User: Which part of the MarR family transcriptional regulator from Pandoraea does this 73-residue minibinder cover, and what does it offer a binder?
Target: MAGLTPTQGEILTLLLARGVPMRLGEIAEDAALTSATVSEAVSTLESKDLVEKRRDVNDGRALALRLTARGKTAARKASQWPNFLMTASETLNEKERSQFYRTLLKLVFTMQERGDMPPQRMCLTCTHFEVNARGKGPYYCDYFNATYDDSRLPIDCNAHEEADIATQRKIWKIYSKA
Starting binder: EEEEEEEEEEEIQAHLYLYRFIHYFNRFLEEEGEEVTEEEIRRVALALLTLARFIYHLNKMLERRERRRRRRR

This is the structural model for those sequences.
């Protein structure tokens, strides 16, 4: 039985995770792959009856890709490939995972500020984000009226509204030193 | 019931981003460039972002697992 390339497995896993049909351009953008790479992988997956094209019922000119029944089975198997690292990751306790995430958020913020990736819809750049404001948790969101700790700060929030640079720098000074 | 479904959804997201992280690493090794390019920097940046997204969903998955266990008492 022919195996899947890493790119093919990634596309299957992506389609499974999103749970909705995706256009080729959307897949390419999500996975940070070229359109040519995605098109080639999708053609192979289609020939294996793992994905299929469907017309968008709201836009009859658009074609999107979705998993077939066989594709869902293959995607579930492919998604388990990194279980060796998933299992290892679960040995980290809550404090270790929270600190690790916080460290990664600092790296992400710094790299996007340098222009090394597109801006992310993260709390550190959001007008609704407050530090030390409510006395109970270290962080507060005035859009959701909720307190947060480090492990719960989203990096792709639908309610995100970018703060001005001066505000971001003020928040960063407090966040990075805590 | 609903928390079990929510845990499963977060687990699927965690698997996606972990797979993608390893795949970025493999793509980096396959190129074996002697010179650091803007594209290589971008791929490293995206790998870091992807790792952060993995940890985010792992944290949510494990939080929901813990809440489910407490409610079974």
């Amino acid at each position: 039985m022919a195996g899947l390339t890493p790119t093919q497995g990634e596309i299957l896993t992506l389609l499974l995770a999103r749970g909705v049909p995706m256009r080729l351009g959307e897949i390419a953008e999500d996975a940070a792959l070229t359109s040519a790479t995605v098109s080639e992988a999708v053609s192979t997956l289609e020939s294996k009856d793992l994905v299929e094209k469907r017309r968008d019922v709201n836009d009859g000119r658009a074609l999107a890709l979705r998993l077939t029944a066989r594709g869902k089975t293959a995607a579930r198997k492919a998604s388990q490939w990194p279980n060796f690292l998933m299992t290892a990751s679960e040995t980290l306790n809550e404090k270790e995972r929270s600190q690790f995430y916080r460290t990664l958020l600092k790296l992400v913020f710094t790299m996007q500020e340098r222009g090394d990736m597109p801006p992310q819809r993260m709390c550190l750049t959001c007008t609704h984000f407050e530090v030390n404001a409510r006395g109970k948790g270290p962080y507060y969101c005035d859009y959701f009226n909720a307190t947060y700790d480090d492990s719960r700060l989203p990096i792709d929030c639908n309610a995100h509204e970018e703060a001005d640079i001066a505000t971001q720098r003020k928040i960063w000074k407090i966040y990075s030193k805590a | 019931e609903e928390e079990e479904e929510e845990e499963e959804e977060e687990e699927i997201q965690a698997h996606l981003y972990l797979y993608r992280f390893i795949h970025y690493f493999n793509r980096f090794l396959e190129e074996e460039g002697e010179e650091v390019t803007e594209e290589e920097i971008r791929r490293v940046a995206l790998a870091l972002l992807t790792l952060a997204r993995f940890i985010y969903h792992l944290n949510k998955m494990l939080e929901r697992r813990e809440r489910r266990r407490r409610r079974r008492r």

Advisor: The modelled site is built mostly from target helices, with some loop residues at its edges. Greasy and aromatic side chains such as target W81, F100 and L104 lie among charged ones such as target E10, E90 and R97. A binder therefore needs both nonpolar surface and well-placed polar groups. The binder brings two helices, called helix 1 and helix 2 here. Poses and changes in binding alike are computed, not measured. The starting binder, the current lead for now, has no reliably predicted pose, so its contacts are unknown.

User: Take I41Y/R42N, in helix 2. What do these edits do?

Advisor: They swap an aliphatic residue for a larger aromatic with a hydroxyl, and a positive charge for a neutral polar group. What I41 and R42 touch is uncertain. The mutant is predicted to be neutral, and the current lead stays. Its pose is also unreliable, so no contact can explain the result.

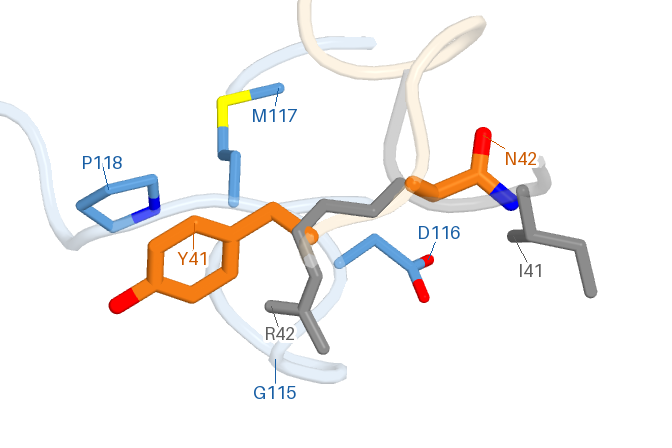
Close-up of I41Y/R42N near target G115, D116, M117 and P118, with the old side chains gray, the new ones orange, the target's residues blue, and the old binder laid onto the new pose. Here and below, any dashes link polar atoms that lie close in one sampled model; the text counts only contacts that most of the models share.

User: And I55A/L62N, also in helix 2?

Advisor: Both old residues are greasy, but their partners are unknown. I55A trims a side chain, while L62N makes one polar. This mutant is computed to be neither favorable nor unfavorable, so neither edit is kept. Without a dependable pose, the lack of change doesn't show that these positions are unimportant.

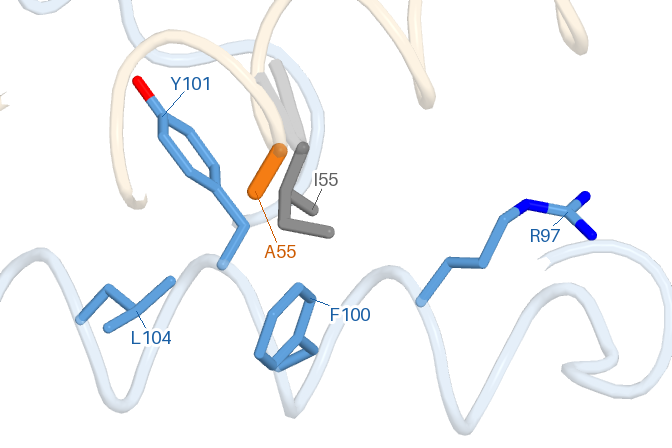
Close-up of I55A with target R97, F100, Y101 and L104.

User: What about Y19L in helix 1?

Advisor: The edit removes an aromatic ring and its hydroxyl, leaving a smaller aliphatic group. Y19's contacts can't be stated with confidence. The change is predicted to be tolerated, with binding about the same, and Y19 remains in the current lead. L19 has no trustworthy contacts either, so the cause stays open.

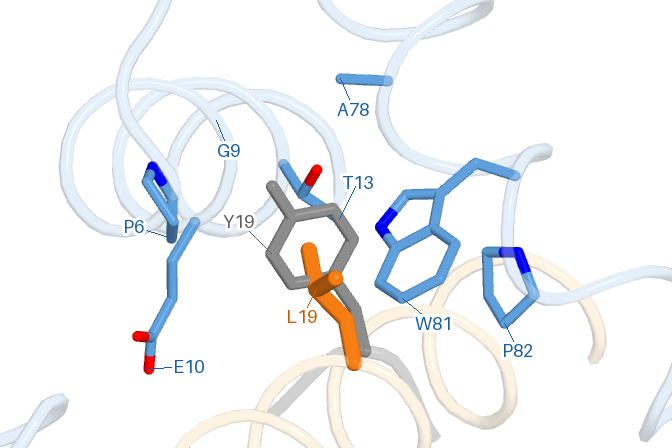
Close-up of Y19L with target P6, G9, E10, T13, A78, W81 and P82.

User: Next, I12A/R42L: a trimmed side chain in helix 1 and a lost charge in helix 2?

Advisor: Yes, and again the old contacts are unresolved. Together the edits are computed to be neutral, and the current lead is unchanged. The new contacts are unresolved too, and a pair can hide opposing effects, so neither edit can be judged alone.

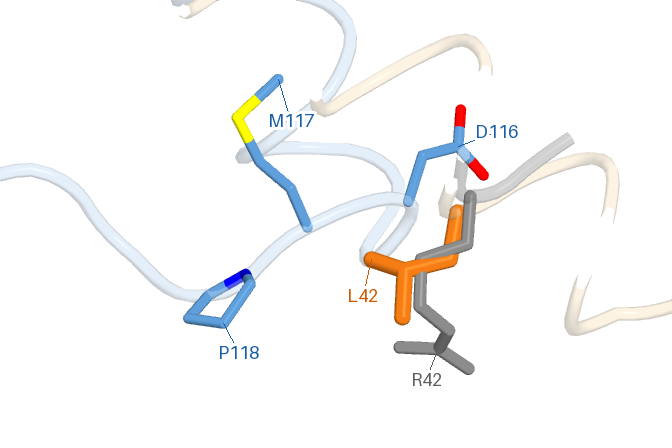
Close-up of R42L with target D116, M117 and P118.

User: Does I12W/A52R fare differently? It puts a bulky aromatic in helix 1 and a long, charged side chain in helix 2.

Advisor: I12 and A52 have no reliable partners to compare. This mutant is predicted to be damaging, so both edits are dropped. Both new residues are much larger than the old ones, and crowding is a possible reason, but the uncertain pose can't confirm it or say which edit is responsible.

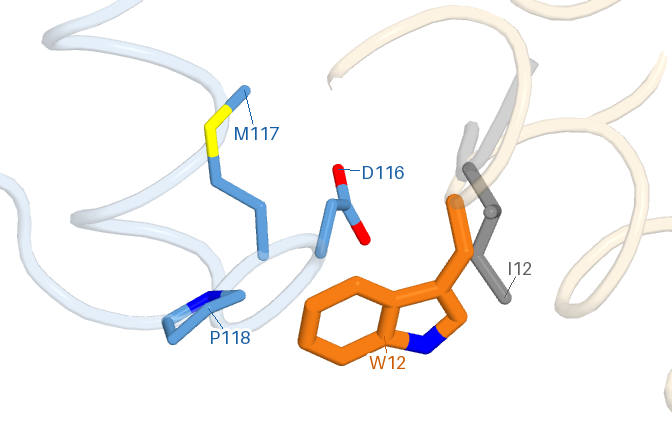
Close-up of I12W with target D116, M117 and P118, the old binder laid onto the new pose.

User: R42K/L51M looks gentler, with both edits in helix 2.

Advisor: It is: R42K keeps the positive charge, and L51M keeps a nonpolar side chain. The old contacts are unknown. Predicted binding barely moves, so the mutant counts as tolerated and the current lead stands. The similar chemistry may be why, though no dependable contact supports that.

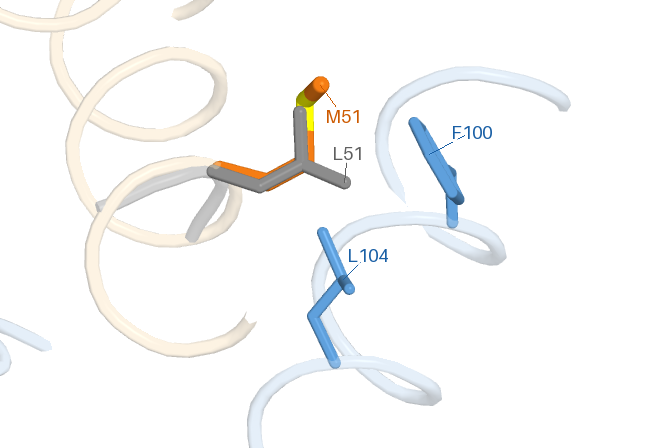
Close-up of L51M with target F100 and L104.

User: Now I12L/L48I, which exchanges one aliphatic shape for another in each helix?

Advisor: Neither old residue has a contact that can be trusted. The pair is computed to be favorable, and both edits are carried forward. The binder now has a usable pose: its L12 meets target L16, and its I48 rests against target L107 and M111. Nonpolar side chains suit these greasy neighbors, which may help, but the two edits can't be credited separately.

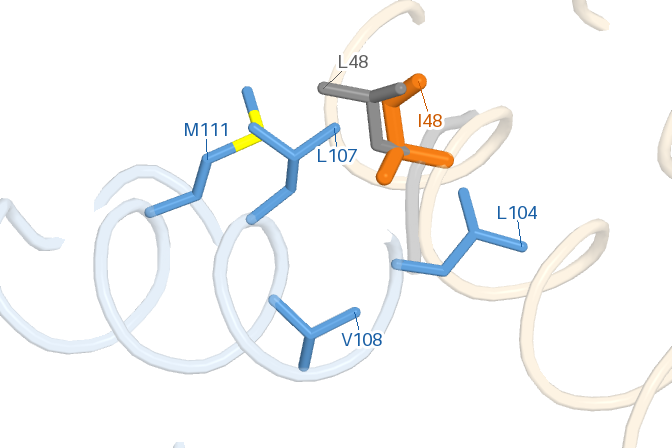
Close-up of L48I with target L104, L107, V108 and M111.

User: With contacts visible, what about Y19F/R53F?

Advisor: In helix 1, Y19 hydrogen-bonds to the backbone of target P6 and lies against target G9, E10, A78 and W81. In helix 2, R53 hydrogen-bonds to target Q120. Replacing both is predicted to be advantageous, and the mutant becomes the current lead. F19 gives up its hydrogen bond but touches target G9, E10, T13, W81 and P82; F53 reaches target I155 and D156. Added nonpolar contact probably outweighs the lost polar links, though the pair doesn't show which edit matters more.

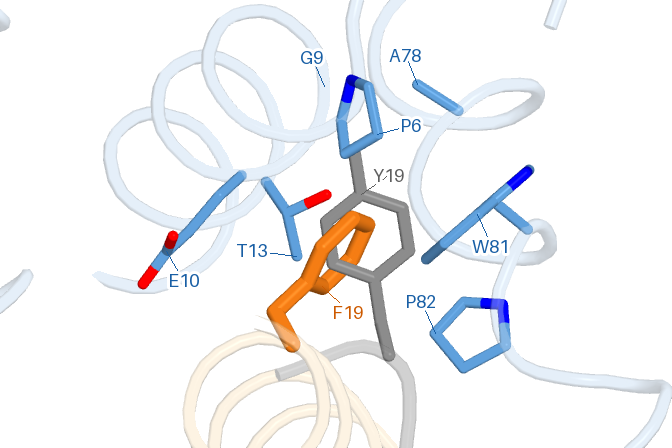
Close-up of Y19F with target P6, G9, E10, T13, A78, W81 and P82.

User: Would R42N/F53L improve on that?

Advisor: In helix 2, R42 only grazes target D116 and P118, while F53 contacts target I155 and D156. The mutant is computed to be neutral, so R42 and F53 stay. N42 gains a hydrogen bond to the backbone of target D116, but L53 keeps only target I155. A small polar gain may be offsetting a smaller nonpolar contact.

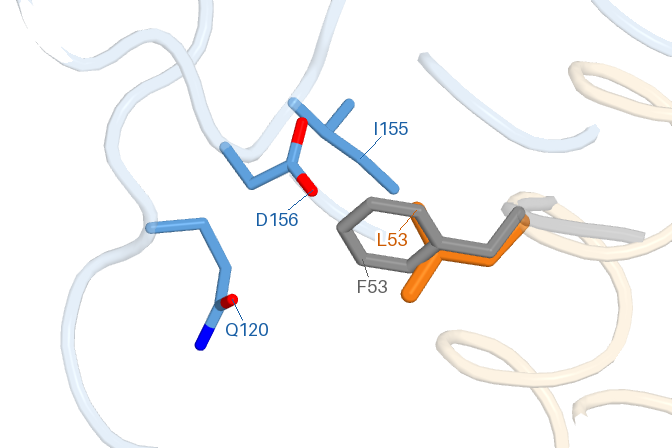
Close-up of F53L with target Q120, I155 and D156.

User: What happens with H15R/R20K, both in helix 1?

Advisor: H15 hydrogen-bonds to target N83 and to the backbone of target S79, and also touches target S79, P82 and M86. R20 hydrogen-bonds to the backbone of target D30. The edits are predicted to be advantageous together, and both enter the current lead. R15 keeps both hydrogen bonds but loses target P82; K20 keeps its own and adds contact with target A31. Long, polar side chains seem to suit both spots, but the contacts alone don't fully explain the gain.

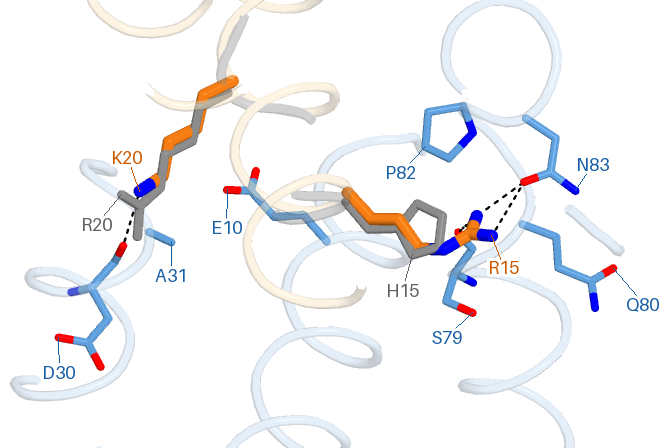
Close-up of H15R/R20K with target E10, D30, A31, S79, Q80, P82 and N83.

User: Can helix 1 take a negative charge at I22E?

Advisor: I22 sits against two aromatic target residues, W81 and F84. Here the edit is computed to be strongly unfavorable, and I22 is retained. E22 has only a marginal contact with target F84. The likely reason is that a charged group is a poor substitute for a greasy one beside these rings, with no opposite charge to pair with.

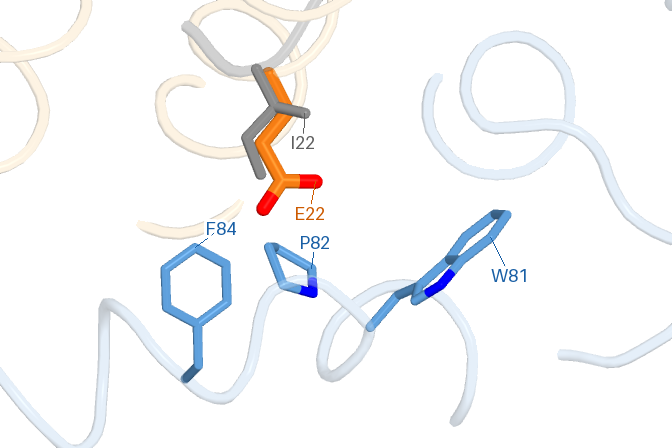
Close-up of I22E with target W81, P82 and F84.

User: And R27K, a like-charged swap in helix 1?

Advisor: R27 has no steady contact with the target. Even so, the edit is predicted to be advantageous, and K27 joins the current lead. K27 has no steady contact either, so the interface offers no explanation.

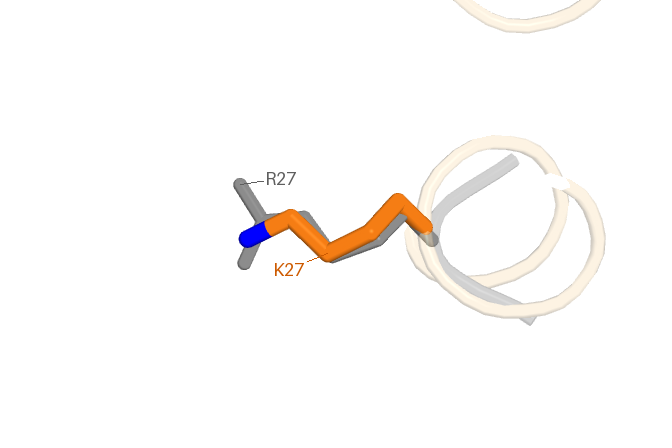
Close-up of R27K, with no target residue close enough to be drawn.

User: What about R42L/L58F/K60R, all in helix 2?

Advisor: R42 hardly meets target D116, L58 lies against target S89 and R97, and K60 has no steady partner. The trio is computed to be favorable and is carried forward whole. L42 now contacts target M117, and F58 covers target M86, S89, E90 and R97, while R60 still lacks a steady partner. The broader nonpolar contact is a plausible reason, but no edit is isolated.

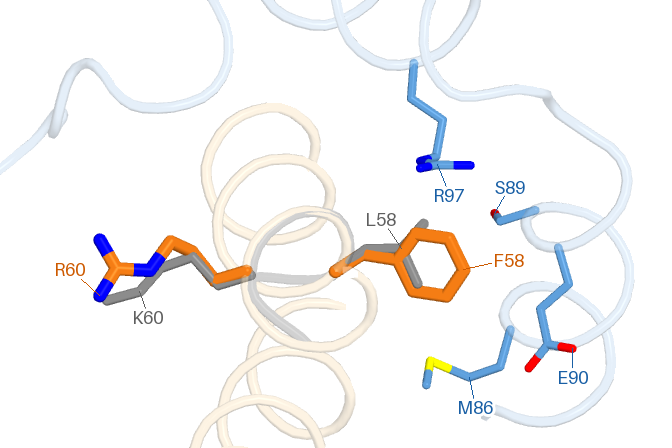
Close-up of L58F/K60R with target M86, S89, E90 and R97.

User: Does K20W/H23V/N59D build on it?

Advisor: In helix 1, K20 forms a salt bridge with target E10, hydrogen-bonds to the backbone of target A31, and touches target A32 and L33; H23 meets target P6. In helix 2, N59 hydrogen-bonds to target R97 and also touches target S151. The mutant is predicted to be damaging, so all three old residues stay. W20 hydrogen-bonds to target T13 and packs near target E10, L14 and A31, V23 shifts to target E10, and D59 forms salt bridges with target R97 and R152. Losing the K20 charge pair may outweigh those gains, but the edits can't be separated.

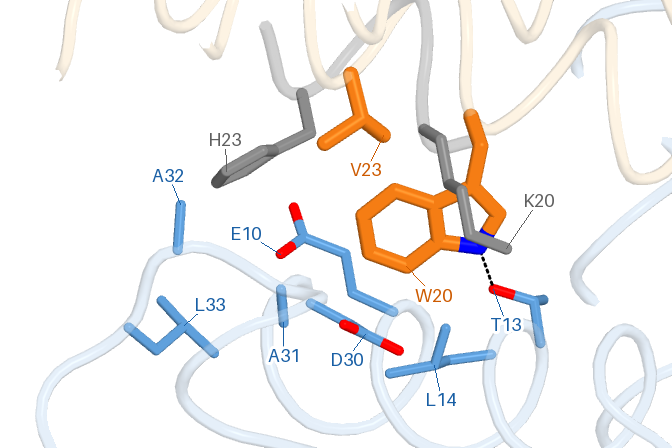
Close-up of K20W/H23V with target E10, T13, L14, D30, A31, A32 and L33.

User: What if N59 alone changes, as N59M?

Advisor: The starting point is the same: N59's hydrogen bond to target R97, plus contact with target S151. On its own, this edit is computed to be strongly unfavorable, and N59 is kept. M59 still touches target R97 and S151 and adds target Y101, but it can't replace the hydrogen bond. That loss is the likeliest reason, although some contacts in helix 1 disappear too.

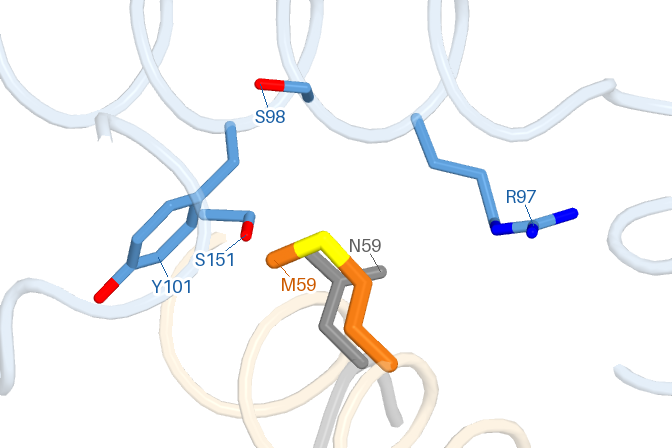
Close-up of N59M with target R97, S98, Y101 and S151.

User: Which design is the overall best, then, and what does this target want from a binder?

Advisor: The best is the lead carrying I12L, H15R, Y19F, R20K, R27K, R42L, L48I, R53F, L58F and K60R, with a large predicted improvement over the start.
Final binder: EEEEEEEEEEELQARLYLFKFIHYFNKFLEEEGEEVTEEEILRVALAILTLAFFIYHFNRMLERRERRRRRRR

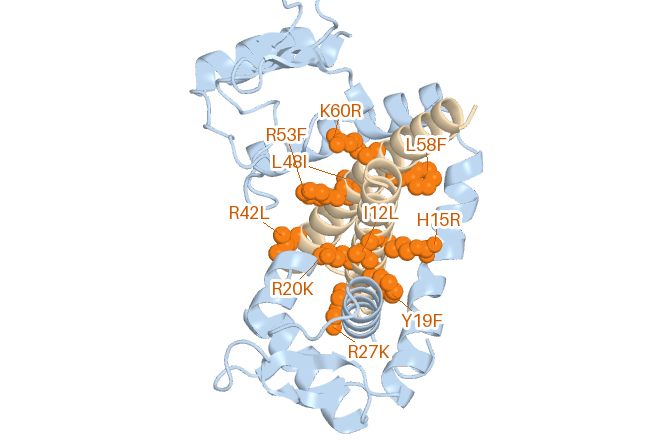
The whole final complex, target pale blue and binder pale orange, with the side chains that differ from the start as orange spheres.

The predictions favor a nonpolar face on both helices. In helix 1, F19 and I22 meet target W81, and I22E gives the clearest warning against placing a charge there. In helix 2, I48, L51, I55 and F58 cover a greasy stretch that includes target M86, F100, L104 and L107. Aromatics fit at 19, 53 and 58, though each arrived alongside other edits, and leucine at 53 looked about as good in a paired test.

Polar groups belong where they have partners. N59 should keep its hydrogen bond to target R97, since methionine there is predicted to be costly. R15 pairs well with target N83 and the backbone of target S79, and K20 with target E10. At the rim, the binder's E9, E63 and R65 form salt bridges with target R18, R152 and E90.

The main things to avoid are unpaired charge against the aromatics, greasy replacements that give up a polar link, and like charges facing each other, as the binder's R67 does near target R152. Bulk at 12 and 52 is a weaker caution, because those edits were tested only together.